Researcher: A tyrosine on a loop of the target lies against two helices of my 87-residue minibinder. The target is a pyridoxamine 5'-phosphate oxidase N-terminal domain-containing protein.

Target sequence: MTLPDGLLALLRAPSTCYLATVMSDGSPQLTQVWVDTDGEHVVINSVSTHLKVRNVRRDPRVALTVSDPAHPSGFMQVRGRVIDITEAGGAEHIDELSHKYTGRPYPWYGGRDQVRVILTIEAEKISGTGI

Starting binder: GISIEELVKKIASQVQKIAKEMAKDGVEFTPSEYYQTAYTIVDTNIDDDDDEIDDEYIQKMTQKMAKKVAKYLKKNGVNTSFLDYLQ

A model of the two together, with the target as the first chain:
């Protein structure tokens, strides 16, 4: 699905993002994540063994909101699926996200032996005031 | 699995390493960084064989570890003023 320019702008900025994944009992788990884009997909980073990653391996359906923290009422919503989970480039990607959000390298809170993964999300439904 | 004692030492080691690196840059190590360090280490080291482990379990374990790590750091003479919020 083609991403609208308003969504692309939010994804490229250090926007607030909440990601919902599906638990084994079908209920939603909601977490705050750093987000960016490759121009065609919504992209997030996580640790390979974290609960949200275990959730999307079982059920790839996701939903997320993205907003500019300076204008929080102007948020966008995405429903979609994780279509790829890769370790390749994961360490470099979390460092890029850290730089975007904090201006500093990622501090590796869990240690450099953690396996970071990139989750590529294909959008299926997009809505919100920033379209 | 990892024992509680091993988990405490792992979190304490990471907390001290990150706080030291941030101090070199004049950046404050906050309760938020402490919680994030504890949370990601707990979530990473949960036994995958138990499908009943959920976000509430991870949260409760993170809180438990944060308190145990604070005691461990105090015992080793580390300044723990950033942990006063656990009082």
């Amino acid at each position: 699905m083609t991403l609208p320019d308003g969504l692309l702008a939010l994804l490229r900025a250090p926007s607030t993002c909440y990601l919902a994944t599906v638990m084994s009992d079908g209920s939603p788990q909601l977490t705050q994540v750093w987000v960016d884009t490759d121009g065609e997909h919504v992209v997030i980073n996580s640790v390979s063994t974290h609960l949200k990653v275990r959730n999307v391996r079982r059920d790839p359906r996701v939903a997320l909101t993205v907003s500019d923290p300076a204008h929080p009422s102007g948020f966008m919503q995405v429903r979609g699926r994780v279509i790829d989970i890769t370790e390749a480039g994961g360490a470099e990607h979390i460092d890029e996200l850290s730089h975007k959000y904090t201006g500093r390298p990622y501090p590796w809170y869990g240690g450099r032996d953690q396996v970071r993964v990139i989750l590529t999300i294909e959008a299926e439904k997009i809505s919100g005031t920033g379209i | 699995g990892i024992s509680i004692e091993e988990l405490v030492k792992k979190i304490a080691s990471q907390v001290q390493k990150i706080a030291k690196e941030m101090a070199k840059d004049g950046v404050e190590f906050t309760p938020s960084e402490y919680y994030q360090t504890a949370y990601t280490i707990v979530d990473t080291n949960i036994d995958d064989d138990d499908d009943e482990i959920d976000d509430e379990y991870i949260q409760k374990m993170t809180q438990k570890m944060a308190k145990k790590v604070a005691k461990y750091l105090k015992k080793n003479g580390v300044n723990t003023s950033f942990l006063d919020y656990l009082q």

Modeller: That is the target's Y109. Every structure and every shift in binding I describe comes from computation, with no measurement to confirm it. Each mutant is compared with the template, the best design so far.

Researcher: The binder's Q14, in helix 1, hydrogen-bonds to the backbone of target W108 and rests against G110. Should I expect Q14L to leave binding intact, or change it?

Modeller: Expect a large change for the worse. The mutant has no reliable placement on the target. Leucine cannot hydrogen-bond through its side chain, so it probably leaves the W108 backbone without a partner. Q14 stays.

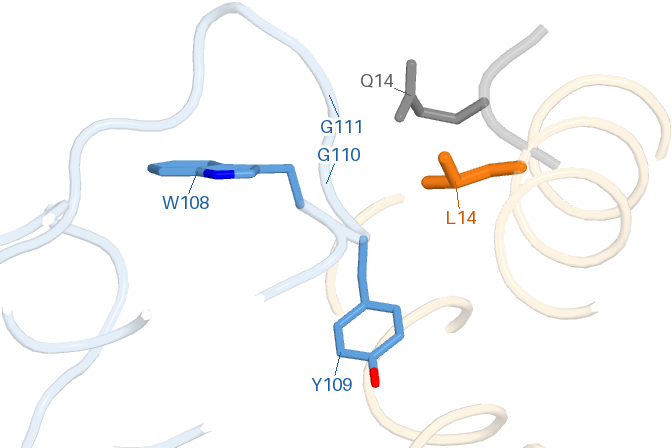
Q14L beside target W108, Y109, G110 and G111, with the old side chain gray, the new one orange and the target's residues blue. These views use one predicted model apiece and draw its polar contacts as dashes; some don't hold up in repeat predictions, and the text doesn't count them.

Researcher: In binder helix 2, E33 lies against target Y109. Briefly: E33D and binding?

Modeller: It is predicted to improve. D33 still touches Y109 and now hydrogen-bonds to it, while the binder's M22 gains contact with target P107. The shorter side chain seems to hold its carboxylate where the tyrosine can use it. This mutant becomes the template.

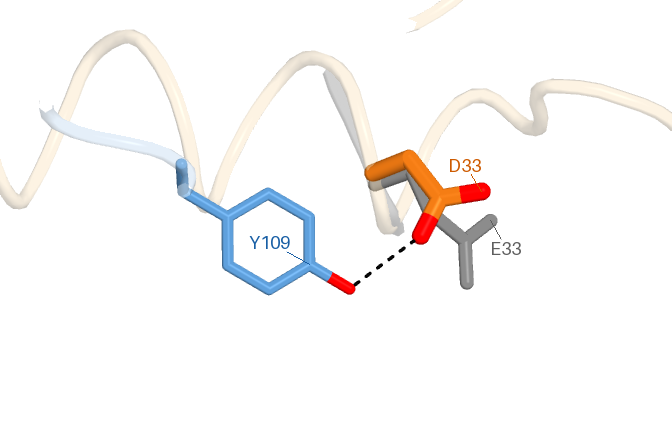
E33D beside target Y109.

Researcher: The binder's I18 meets the same tyrosine from helix 1. Which direction does binding move with I18W?

Modeller: Steeply downward, by prediction, and no trustworthy pose emerges. An indole is probably too bulky for the space isoleucine fills next to Y109. I18 stays.

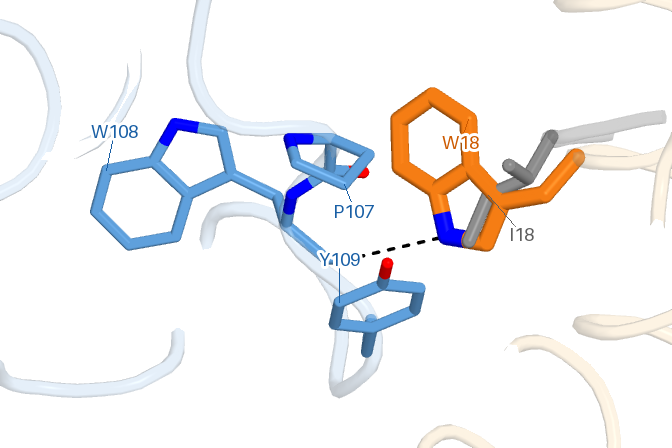
I18W with target P107, W108 and Y109.

Researcher: T44, in binder helix 2, hydrogen-bonds to target H50 and Q114. Does T44S undermine what the template already does well?

Modeller: No, it is predicted to build on it. Serine keeps those hydrogen bonds, although the binder's D43 loses its salt bridge to target R54. Shedding the methyl may let the hydroxyl settle more easily, but the contacts don't explain the gain. S44 joins the template.

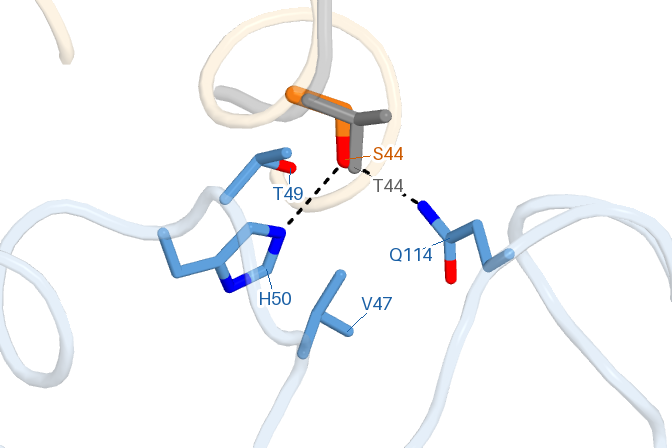
T44S with target V47, T49, H50 and Q114.

Researcher: D48 sits in a binder loop and has no lasting contact with the target. Is D48A likely to strengthen binding?

Modeller: No, it is predicted to be about neutral. Alanine only grazes target R54, and elsewhere a salt bridge between binder D25 and target R104 disappears. The aspartate apparently contributes little in this template, which stays as it is.

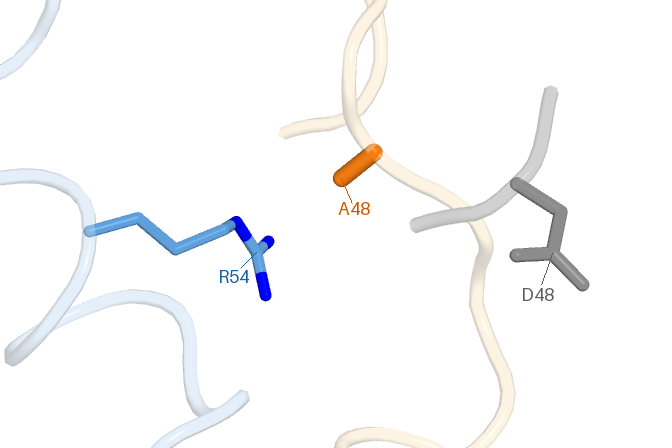
D48A near target R54, with the old binder laid onto the new pose.

Researcher: The binder's D33 touches target Y109 and hydrogen-bonds to it. Should I expect D33V to leave binding intact, or change it?

Modeller: Expect it to change, much for the worse. Valine still touches the tyrosine, but the hydrogen bond goes, as does binder M22's contact with target P107. Contact alone seems insufficient here, and valine also suits helices poorly. D33 stays.

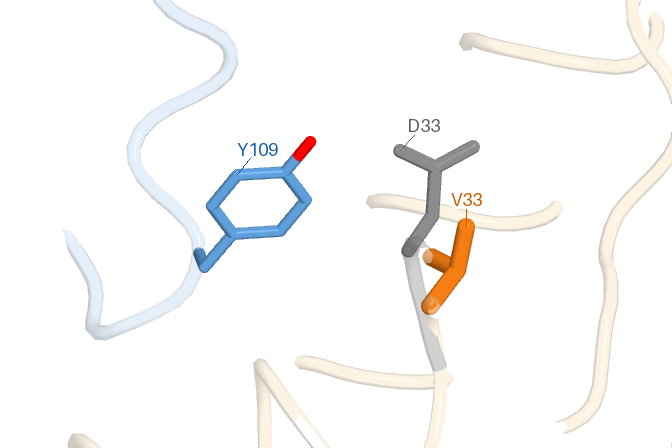
D33V beside target Y109.

Researcher: Q36 and T37, in binder helix 2, both lean on target Y109. Briefly: Q36M with T37A, and binding?

Modeller: No real effect is predicted. Methionine and alanine both maintain contact with the tyrosine, which suggests that neither position needs its polar group. Neither mutation is carried forward.

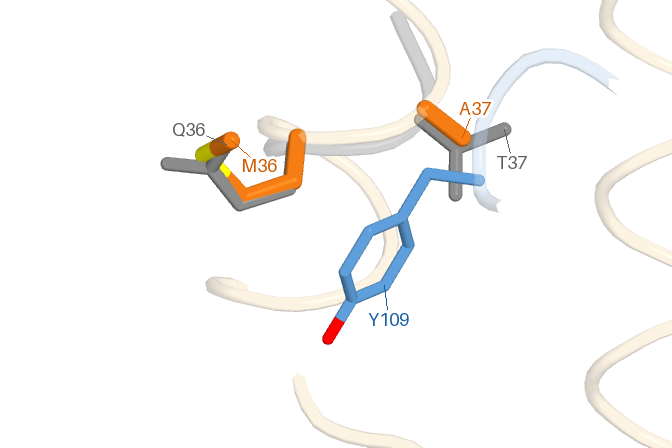
Q36M and T37A around target Y109.

Researcher: The binder's T40, also in helix 2, touches target Y109 and hydrogen-bonds to H50 and Q114 through both backbone and side chain. Which direction does binding move with T40N?

Modeller: Nowhere; the prediction stays about flat. N40 keeps a backbone bond to H50 and a side-chain bond to Q114, and lies against H50, Y109 and G110. Binder Q14 loses touch with G110. The added packing may offset the lost hydrogen bonds. T40 stays.

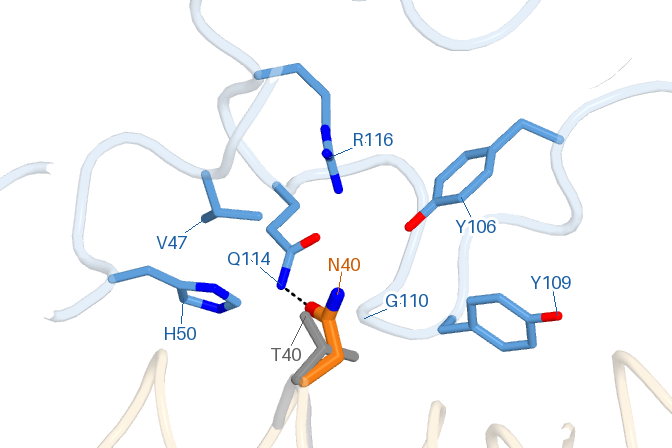
T40N among target H50, Y109, G110, Q114 and their neighbours.

Researcher: In the binder loop before helix 3, D51 makes no persistent target contact and I53 just brushes the target's L51. Does D51P with I53Q undermine what the template does well?

Modeller: No, the pair is predicted to build on it. Neither new residue holds onto the target, yet binder S44 gains a hydrogen bond to target T49, and binder D48 a salt bridge to target R54. The loop may be better arranged, perhaps stiffened by proline, but I can't credit either mutation separately. Both enter the template.

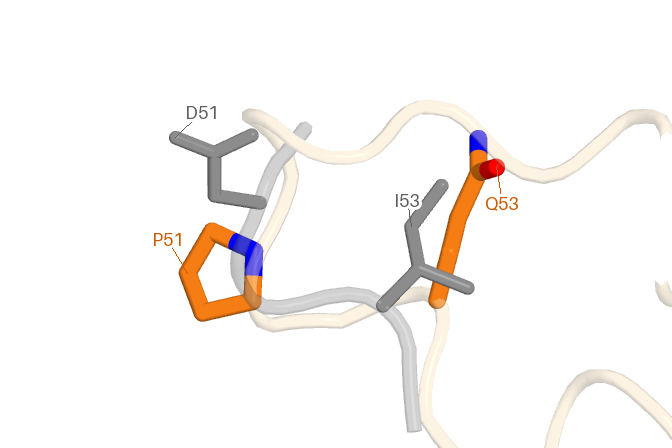
D51P and I53Q, with no target residue close enough to be drawn.

Researcher: The binder's D48 now lies against target R54 in that salt bridge, and D55, in helix 3, touches target Q29. Is D48P with D55E likely to strengthen binding?

Modeller: No, it is predicted to weaken it. P48 still touches R54 and E55 still touches Q29, but proline has no charge to pair with the arginine. The lost salt bridge is a plausible cause, though the longer glutamate may share the blame. Neither is kept.

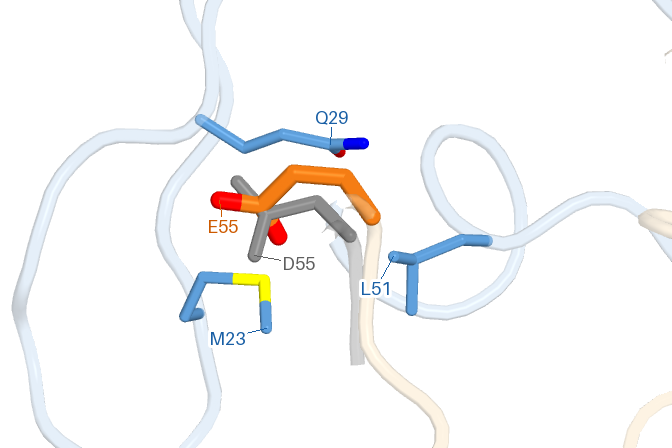
D55E with target M23, Q29 and L51.

Researcher: The binder's S44 hydrogen-bonds to target T49, H50 and Q114. Should I expect S44R to leave binding intact, or change it?

Modeller: Expect it to get far worse. Arginine trades those bonds for a salt bridge with target D113. Binder Q36 gains a hydrogen bond to Y109, but T40 loses its backbone bonds to H50 and Q114, and Q14 its contact with G110. A long side chain probably dislodges helix 2 from a spot suited to a small hydroxyl. S44 stays.

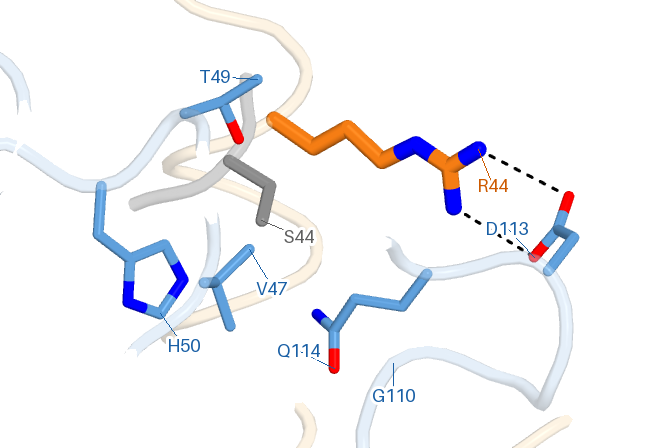
S44R among target T49, H50, D113, Q114 and their neighbours.

Researcher: Back to the binder's Q36, resting on target Y109. Briefly: Q36M alone, and binding?

Modeller: Essentially no predicted effect. Methionine rests on the tyrosine too, so a flexible side chain of this length seems to serve whether polar or not. The template keeps Q36.

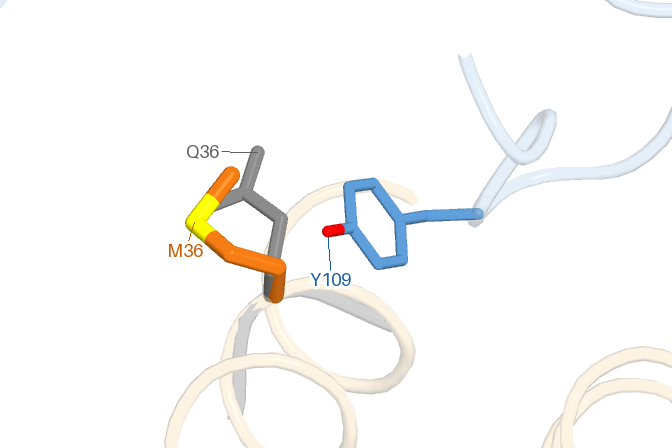
Q36M beside target Y109.

Researcher: Binder T40 bonds to target H50 and Q114 and touches Y109, while binder D55 touches Q29. Which direction does binding move with T40N and D55E together?

Modeller: Sharply downward in the prediction. N40 makes the same contacts as before, while E55 only skims target M23, Q29 and L51. Binder M22 slips off P107, and D33 no longer nestles against Y109. T40N was neutral alone, which casts suspicion on D55E, but that was in an earlier template. Neither is adopted.

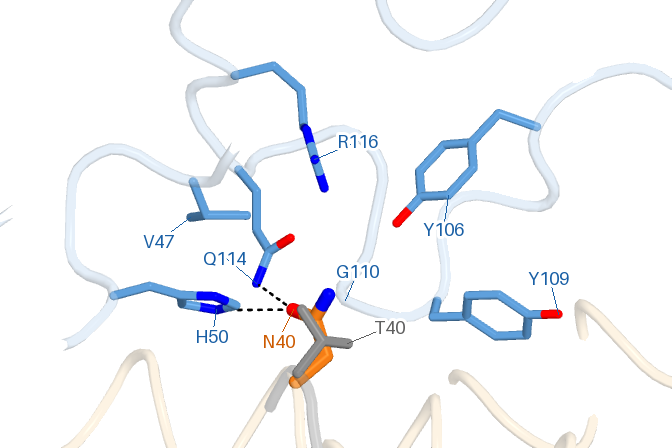
T40N with target H50, Y109, G110, Q114 and nearby residues.

Researcher: Binder D33 and Q36 both contact target Y109, D33 with a hydrogen bond. Does D33Y with Q36F undermine what the template does well?

Modeller: Yes, it is predicted to undermine it severely. Y33 touches the tyrosine without hydrogen-bonding, and F36 hardly reaches it. Losing that bond fits the D33V result, though the phenylalanine could also be at fault. The template is unchanged.

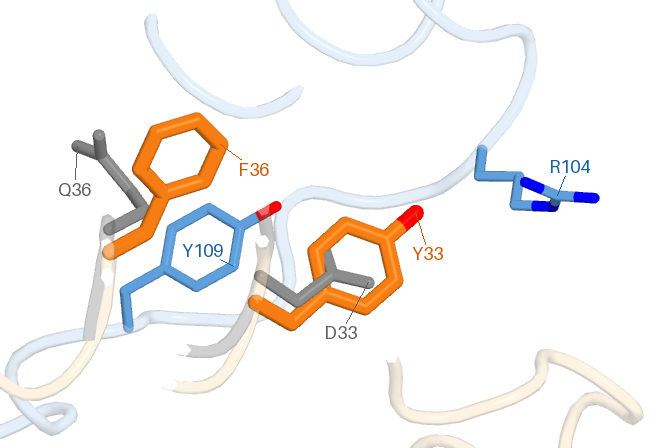
D33Y and Q36F with target R104 and Y109.

Researcher: The binder's D55 touches only Q29 on the target. Is D55Y likely to strengthen binding?

Modeller: No, the prediction is weaker binding. Tyrosine spreads across target Q29, T31, L51 and K52 and hydrogen-bonds to the K52 backbone, so the contacts don't explain the loss. A short aspartate may simply suit this part of helix 3 better. It stays.

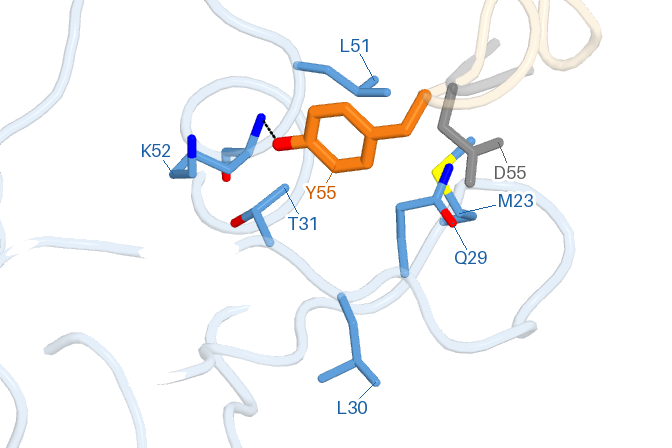
D55Y with target Q29, T31, L51, K52 and their neighbours.

Researcher: I58, in binder helix 3, sits against the target's L51. Should I expect I58H to leave binding intact, or change it?

Modeller: Expect a large change for the worse. Histidine makes no sustained contact with the target. A polar ring is probably a poor substitute for a hydrophobic side chain beside leucine. I58 stays.

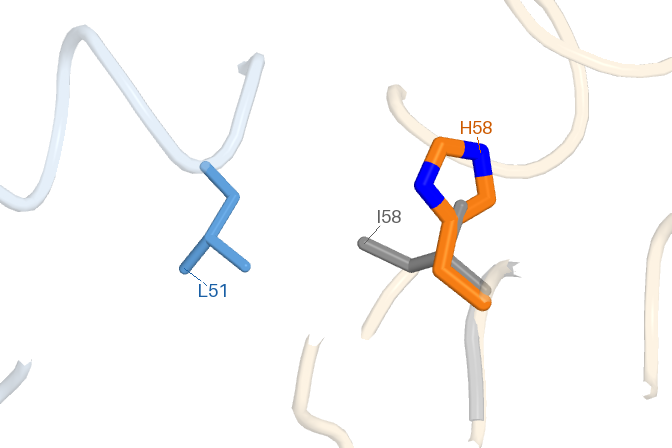
I58H near target L51.

Researcher: The binder's V27, in the loop after helix 1, lies against target R104, and D55 against Q29. Briefly: V27E with D55E, and binding?

Modeller: It is predicted to be badly impaired. E27 forms a salt bridge with R104, but E55 only grazes M23, Q29 and L51. Binder M22 and D33 lose their packing against P107 and Y109, as they did with T40N and D55E. That repetition points toward D55E, although no mutant isolates it. Neither mutation is kept.

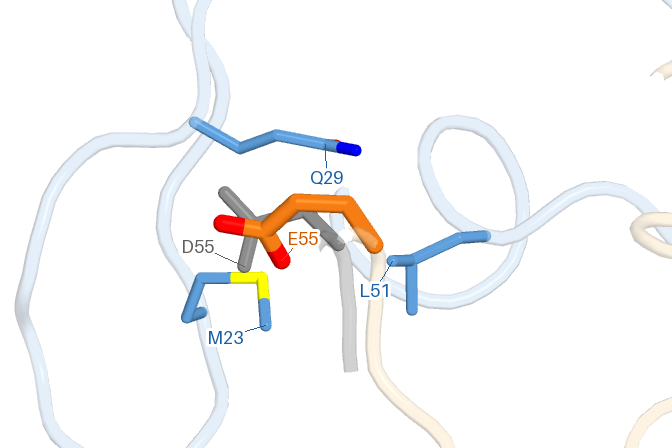
D55E near target M23, Q29 and L51.

Researcher: Which design comes out best overall?

Modeller: The one carrying E33D, T44S, D51P and I53Q. It is predicted to bind far better than the start, with a confidently modelled interface.

Final binder: GISIEELVKKIASQVQKIAKEMAKDGVEFTPSDYYQTAYTIVDSNIDDDDPEQDDEYIQKMTQKMAKKVAKYLKKNGVNTSFLDYLQ

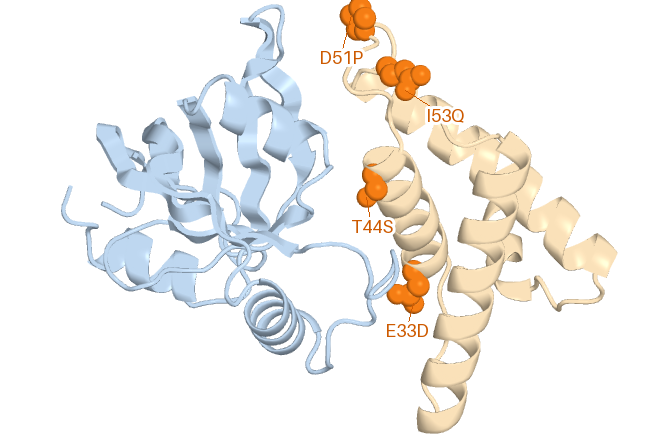
The whole final complex, with the target pale blue, the binder pale orange and the side chains that differ from the start as orange spheres.

Researcher: What does this target want from a binder?

Modeller: The predictions favor surrounding target Y109 with side chains of modest size: a compact hydrophobic residue at binder position 18, aspartate at 33 to hydrogen-bond, and more tolerant packing at 36 and 37. Binder Q14 supplies an amide for the target's W108 backbone. At target T49, H50 and Q114, they favor small polar partners, with threonine at binder position 40 and serine at 44.

Farther out, they favor hydrophobic I58 against the target's L51 and a short aspartate at binder position 55. In the best design, binder M22 also meets target P107, D25 and V27 meet R104, and D48 pairs with R54, following a loop change that adds no direct contact of its own.

They disfavor nonpolar replacements at binder positions 14 and 33, bulk at 18 and 44, and histidine at 58. Every mutant with a longer side chain at 55 also fares worse, and a new salt bridge or wider contact does not by itself bring better predicted binding.